Scientist: What is the target, and where does the binder sit?

Colleague: It is a nitrogen fixation protein from Pseudomonadota, or possibly one domain of it. The site spans strands, helices and loops, and the binder is a helical miniprotein of 87 residues. Every structure and binding outcome here comes from computation, not experiment.

Scientist: The target sequence is MTTPQAVSLCPSAQPDTPGARVFAVVGGTAAEPELSYLDEALPLTPELVALTAPVTPAEVFRIAGHCAQSRACLHWAEDSSRCRLAVRTVRMANVVVSKPPRCAIRSECQWWAQEGVSGCLRCPQVLTHDAAQTEATRRAADPHNLAAAQ

The starting binder is SKIRRYKRQAKRRAKELKKDPNMTAEDVREFRSVIAFLGIEMINTGDKDKKLKRWFRKMVRDIWKAYKKRKKRKKRRKARGEEDDDN

What happens in the first round, with binder replacements Arg32Tyr and Val60Tyr?

Colleague: Arg32 rests against target Val55 and forms a salt bridge with target Glu59, while binder Val60 grazes target Ala53 and Pro54. By the model, the variant is less likely to bind than the start, which remains the current lead. No reliable pose emerges, and neither replacement can be blamed alone.

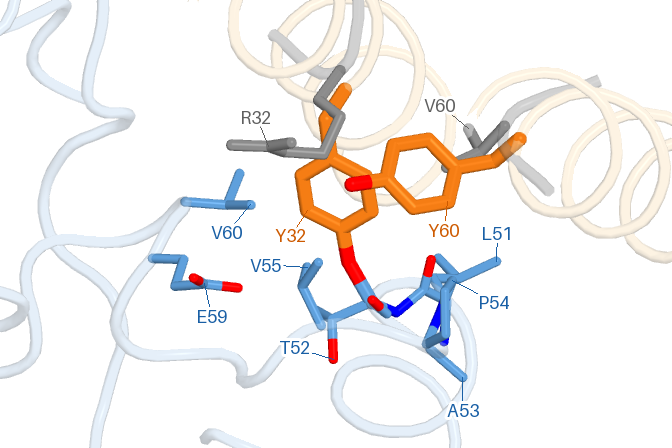
Arg32Tyr and Val60Tyr are shown near target Pro54, Val55 and Glu59, with old side chains gray, new ones orange and target residues blue. Here and below, any dashes link polar atoms that lie close in one sampled model; the text counts only contacts that most of the models share.

Scientist: What about Ile40Arg with Val60Met?

Colleague: Ile40 lies against target Leu38 and Leu42, and binder Val60 skims target Ala53 and Pro54. This pair also makes predicted binding less likely. Its placement is uncertain. Burying a charge among leucines could be costly, though the methionine may contribute.

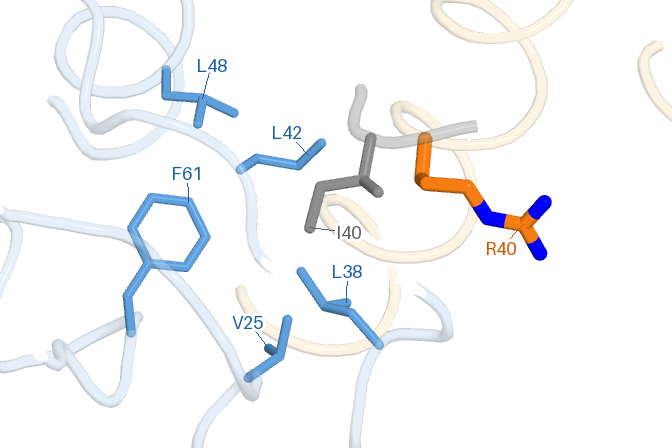
Ile40Arg is laid onto the earlier pose, beside target Leu38, Leu42, Leu48 and Phe61.

Scientist: And Glu30Gln?

Colleague: Glu30 has no lasting contact with the target. The model finds binding about as likely as before, so the current lead stays. The variant has no dependable pose to interpret.

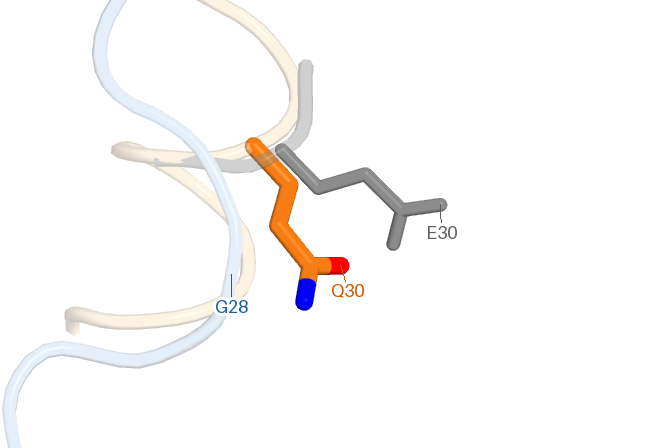
Glu30Gln appears near target Gly28.

Scientist: What does Phe37Leu do?

Colleague: Phe37 sits against Val25 and Ser36 on the target's strands. With leucine, the design is more likely to bind, by the model, and becomes the current lead. Leu37 keeps both partners, so a smaller hydrophobic side chain probably fits this surface more comfortably than the ring.

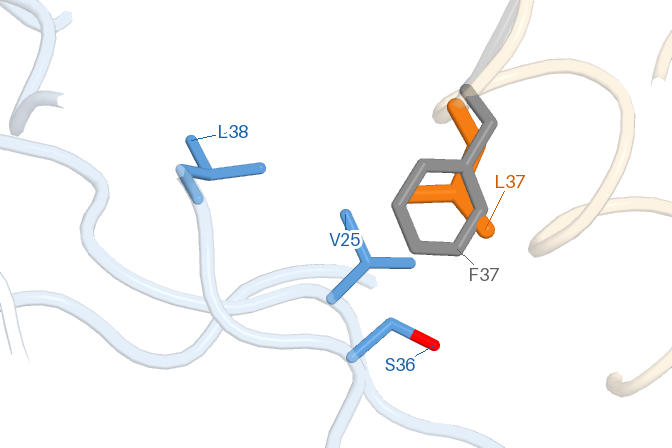
Phe37Leu faces target Val25, Ser36 and Leu38.

Scientist: Building on that, how does Ile43Lys fare?

Colleague: Ile43 leans on target Glu47 and Leu48. Binding becomes less likely in the model. Lys43 only brushes Glu47, although binder Arg32 gains a hydrogen bond to the backbone of target Ala53 and binder Ala36 meets target Phe61. An opposite charge near Glu47 apparently cannot make up for the lost packing.

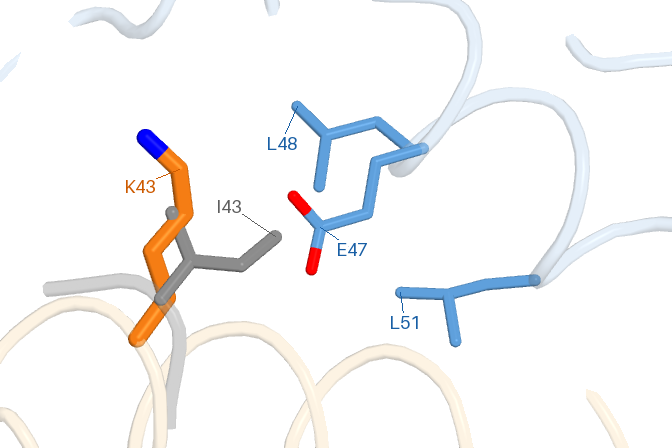
Ile43Lys is drawn with target Glu47, Leu48 and Leu51.

Scientist: And Glu26Ala together with Leu37Ser?

Colleague: Glu26 touches target Thr29, and Leu37 covers target Val25 and Ser36. The model rates this variant less likely to bind. Ala26 hardly reaches Thr29, and Ser37 hardly reaches Val25, though binder Ala36 picks up target Phe61. Both shorter side chains give up contact, so either could be responsible.

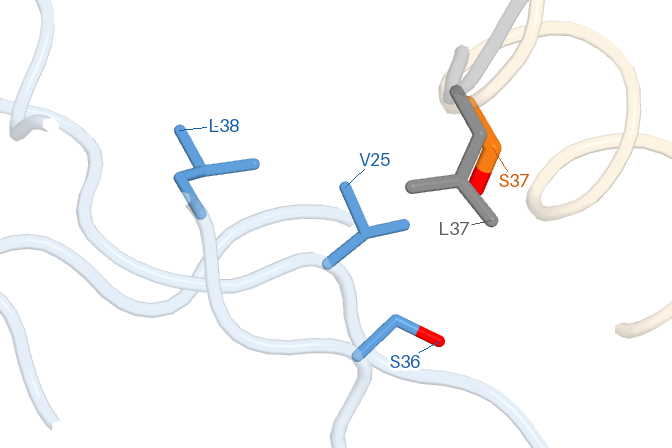
Leu37Ser is shown opposite target Val25, Ser36 and Leu38.

Scientist: What about Glu26Gln alone?

Colleague: Glu26 again starts against target Thr29. The predicted chance of binding is essentially unchanged, and the replacement is not kept. Gln26 retains that contact and hydrogen bonds to the backbone of target Gly28, while binder Arg29 loses its bond there. The exchange may simply cancel out.

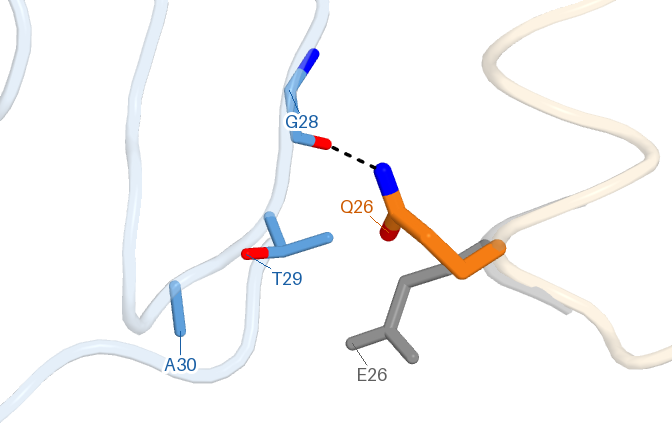
Glu26Gln lies beside target Gly28, Thr29 and Ala30.

Scientist: How does Arg29Val compare?

Colleague: Arg29 runs along target Gly27 and Gly28, hydrogen bonding to the latter's backbone. By the model, the variant is about as likely to bind as the current lead, which keeps arginine. Val29 retains only the Gly27 contact, and the contacts do not explain why that is tolerated.

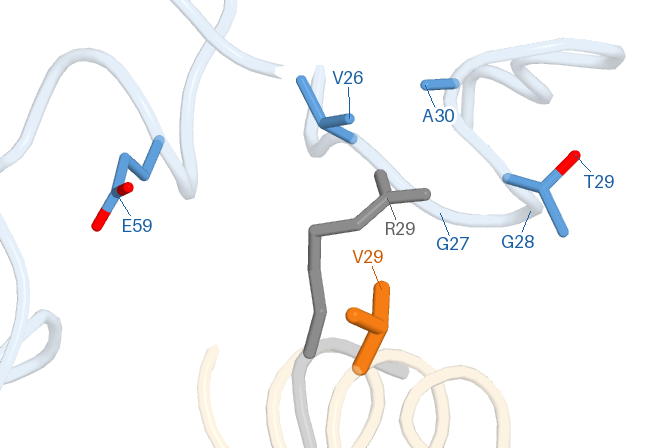
Arg29Val is shown with target Val26 through Ala30 and Glu59.

Scientist: What comes of pairing Ala36Ser with Leu37Trp?

Colleague: Both original residues touch target Val25, and Leu37 also meets target Ser36. This design is far less likely to bind, the model predicts. It cannot be placed with confidence. Tryptophan may crowd a spot where leucine already outranks phenylalanine, but the serine's share is not isolated.

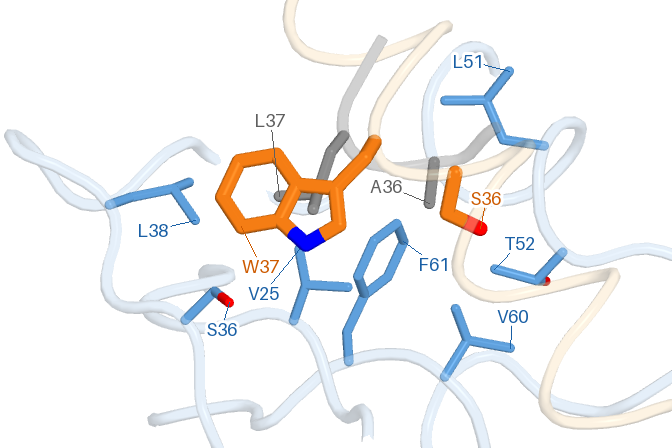
Leu37Trp and Ala36Ser appear near target Val25, Ser36, Leu38 and Phe61.

Scientist: And Ile40Leu?

Colleague: Ile40 nestles against target Leu38 and Leu42. The modelled likelihood of binding falls sharply, and no trustworthy pose results. Leucine has the same size and similar hydrophobicity but branches one carbon farther from the backbone, so shape seems to matter here.

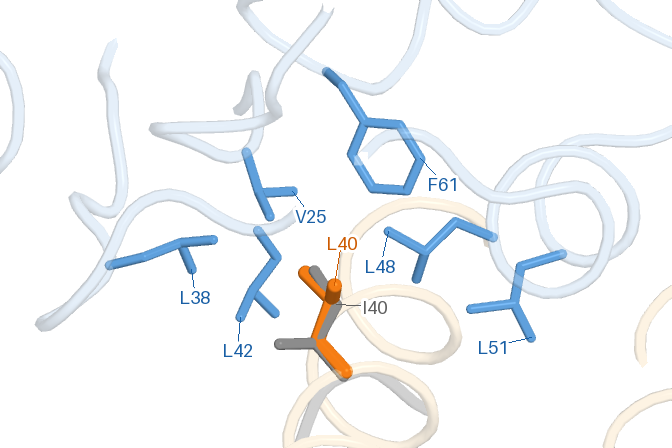
Ile40Leu is drawn among target Leu38, Leu42, Leu48 and Phe61.

Scientist: The next round combines Glu26Asp and Glu30Ser. What happens?

Colleague: Glu26 contacts target Thr29, and in the current lead Glu30 lies near target Glu34, another negative charge. Together the replacements make binding more likely, by the model, and both join Leu37 in the current lead. Asp26 keeps Thr29 and adds a hydrogen bond to the backbone of target Ala30, while Ser30 has no persistent partner. The gain could reflect the new bond, relief of repulsion, or both.

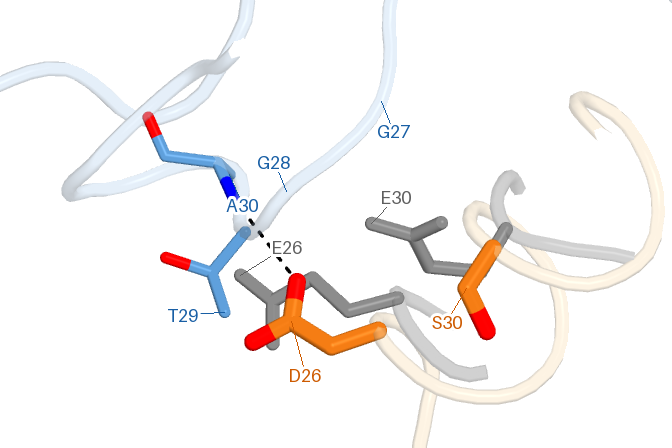
Glu26Asp and Glu30Ser are shown by the target loop from Gly27 to Ala30.

Scientist: What about Asp20Asn with Asp26Asn?

Colleague: Asp20, in a binder loop, makes no regular target contact, while Asp26 holds target Thr29 and Ala30. The model sees about the same chance of binding, so neither replacement is kept. Asn20 stays uninvolved and Asn26 preserves both interactions, suggesting that position 26 does not need a charge.

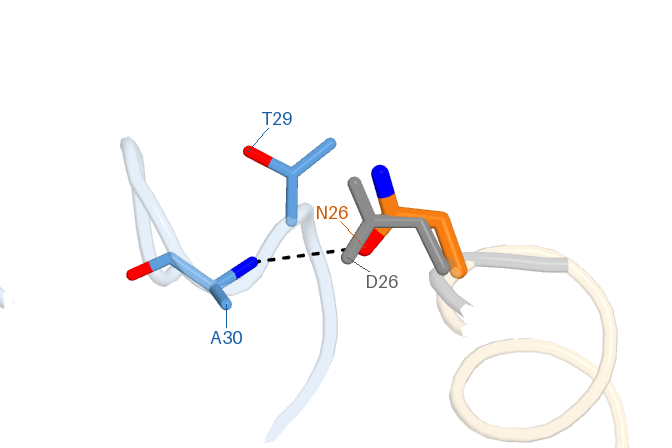
Asp26Asn sits next to target Thr29 and Ala30.

Scientist: How does Arg29Val fare on this current lead?

Colleague: Here Arg29 hydrogen bonds to the backbones of target Gly27 and Gly28 and touches target Thr29. This time the variant is less likely to bind, by the model. Val29 merely grazes target Val26 and Gly28, and binder Asp26 loses its bond to target Ala30. Arginine now seems to support a network along the loop, so a replacement tolerated in one background can be costly in another.

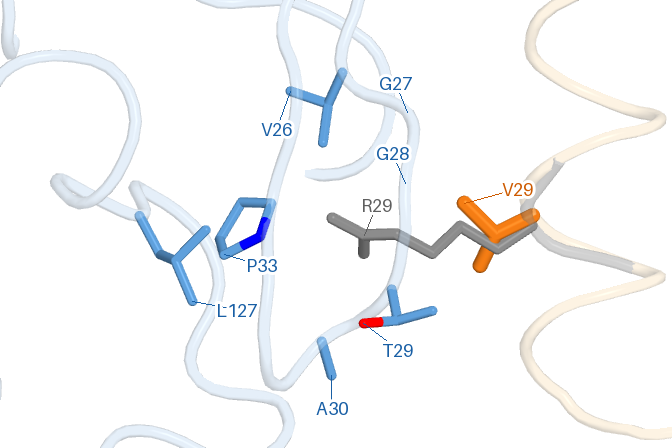
Arg29Val is drawn with target Val26 through Ala30, Pro33 and Leu127.

Scientist: And Arg32Tyr with Ala36Ser?

Colleague: Arg32 contacts target Val55, and Ala36 contacts target Val25. The pair lowers the predicted likelihood of binding. Tyr32 reaches target Thr52, Val55 and Val60 and bonds to the backbone of target Ala53. Binder Ser36 keeps Val25, and binder Ile43 gains target Leu51. However, binder Arg29 loses its loop bonds and its contact with target Thr29, which may outweigh those additions.

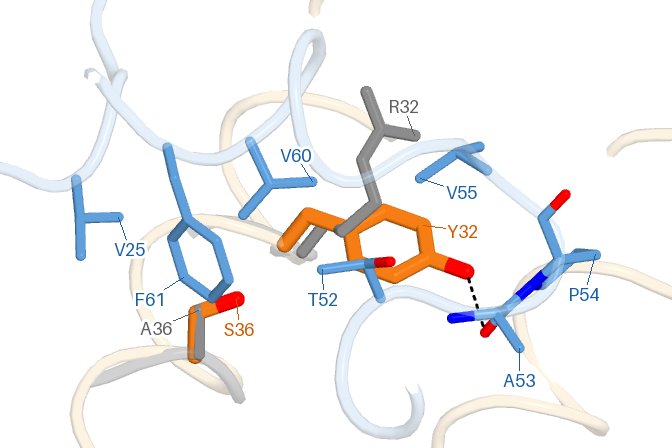
Arg32Tyr and Ala36Ser face target Val25, Thr52, Ala53, Val55 and Val60.

Scientist: What does Arg32Met do?

Colleague: In the current lead, Arg32 rests on target Val55 without the salt bridge seen at the start. By the model, the methionine design is far more likely to bind, and it becomes the current lead. Met32 lies across target Thr52, Pro54 and Val55. Binder Arg29 trades its links to target Gly27 and Thr29 for hydrogen bonds to the backbones of target Val26 and Glu59. Binder Asp26 settles against target Ala30, while binder Ala36 leaves target Val25. A flexible, uncharged side chain probably suits this largely nonpolar patch, and may give Arg29 room to reposition.

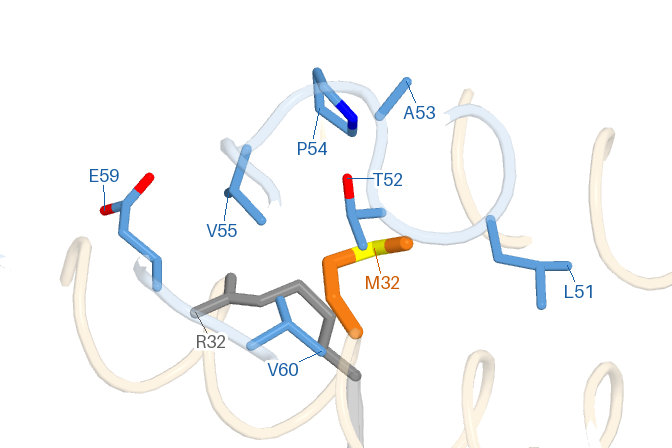
Arg32Met is shown with target Thr52, Pro54, Val55 and Glu59.

Scientist: What about Ala36Gln and Asn44Asp?

Colleague: Ala36 now sits on target Phe61, and Asn44 just reaches target Leu42. Binding is much less likely in the model. Gln36 contacts target Thr52, Val60 and Phe61 and bonds to the backbone of target Leu51, while binder Ile43 gains target Leu48 and Leu51. But Asp44 lies near the like charge of target Glu40, and binder Arg29 and Asp26 lose what they gained in the previous round. Repulsion, extra bulk at position 36, or both could explain it.

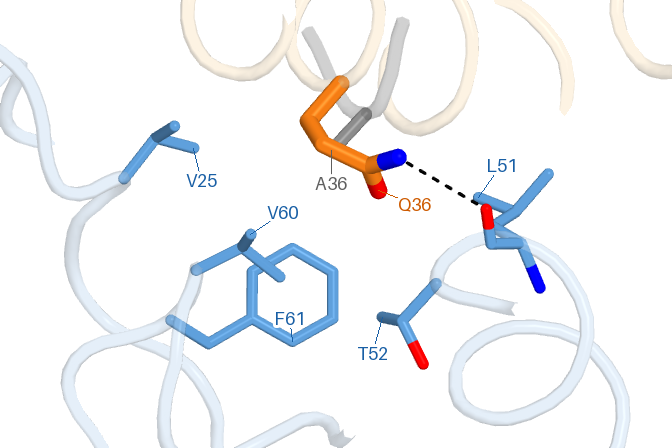
Ala36Gln appears among target Leu51, Thr52, Val60 and Phe61.

Scientist: And Ala36Gly?

Colleague: This removes the methyl group that meets target Phe61. The variant is less likely to bind, by the model. Gly36 makes only glancing contact with target Val25, Val60 and Phe61, and the binder shifts. Its Met32 gains target Val60, but its Arg29 swaps target Val26 and Glu59 for Gly27 and Thr29, and its Asp26 loses packing against target Ala30. Alanine may both seat the helix and stiffen it.

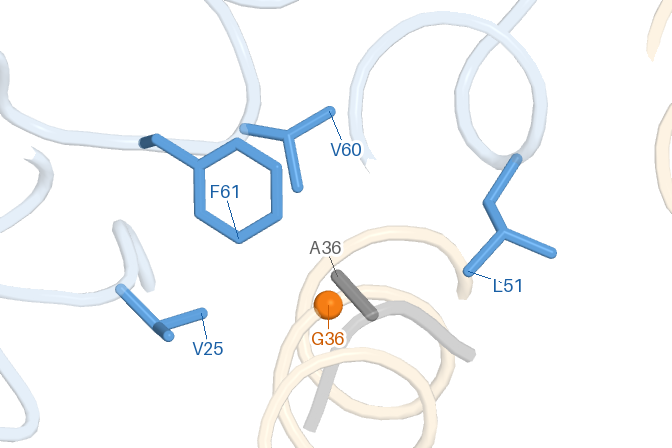
Ala36Gly is drawn near target Val25, Leu51, Val60 and Phe61.

Scientist: Which design ranks highest overall?

Colleague: The one carrying Glu26Asp, Glu30Ser, Arg32Met and Phe37Leu. By the model, it is far more likely to bind than the start, and its interface is predicted with confidence.

Its sequence is SKIRRYKRQAKRRAKELKKDPNMTADDVRSFMSVIALLGIEMINTGDKDKKLKRWFRKMVRDIWKAYKKRKKRKKRRKARGEEDDDN

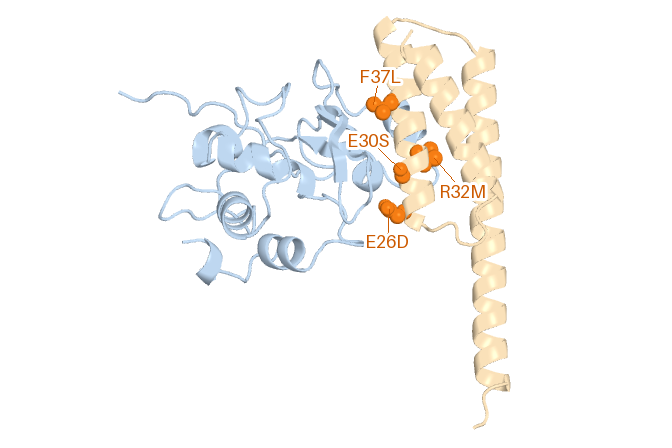
The final complex shows the target in pale blue and the binder in pale orange, with side chains that differ from the start as orange spheres.

Scientist: So what does this target want from a binder?

Colleague: The predictions favor a helix, here the binder's second, with polar groups for the target's exposed backbone followed by a closely fitted hydrophobic face. At the polar end, they favor aspartate or asparagine at 26 for target Ala30 and arginine at 29 for target Val26, Gly28 and Glu59. Binder Ser33 also bonds to target Val26. Neutral Ser30 accompanies these, though its own contribution is not isolated.

Along the hydrophobic face, they favor methionine at 32 against target Thr52, Pro54 and Val55, alanine at 36 against target Phe61, and leucine at 37 against target Val25 and Ser36. Isoleucine is preferred at 40, among target Leu38, Leu42, Leu48 and Phe61, and at 43, beside target Glu47. From the binder's third helix, Phe56 and Trp64 cover target Leu51 and Pro54 respectively, though neither is varied.

The predictions disfavor leucine at 40, lysine at 43, glycine at 36 and, once the loop network is present, valine at 29. Paired replacements also caution, less directly, against arginine at 40, serine or tryptophan at 37, tyrosine at 32, polar residues at 36 and an acid near target Glu40. Added contacts seem to offer little when they come at the expense of binder Arg29's hydrogen bonds to the target backbone.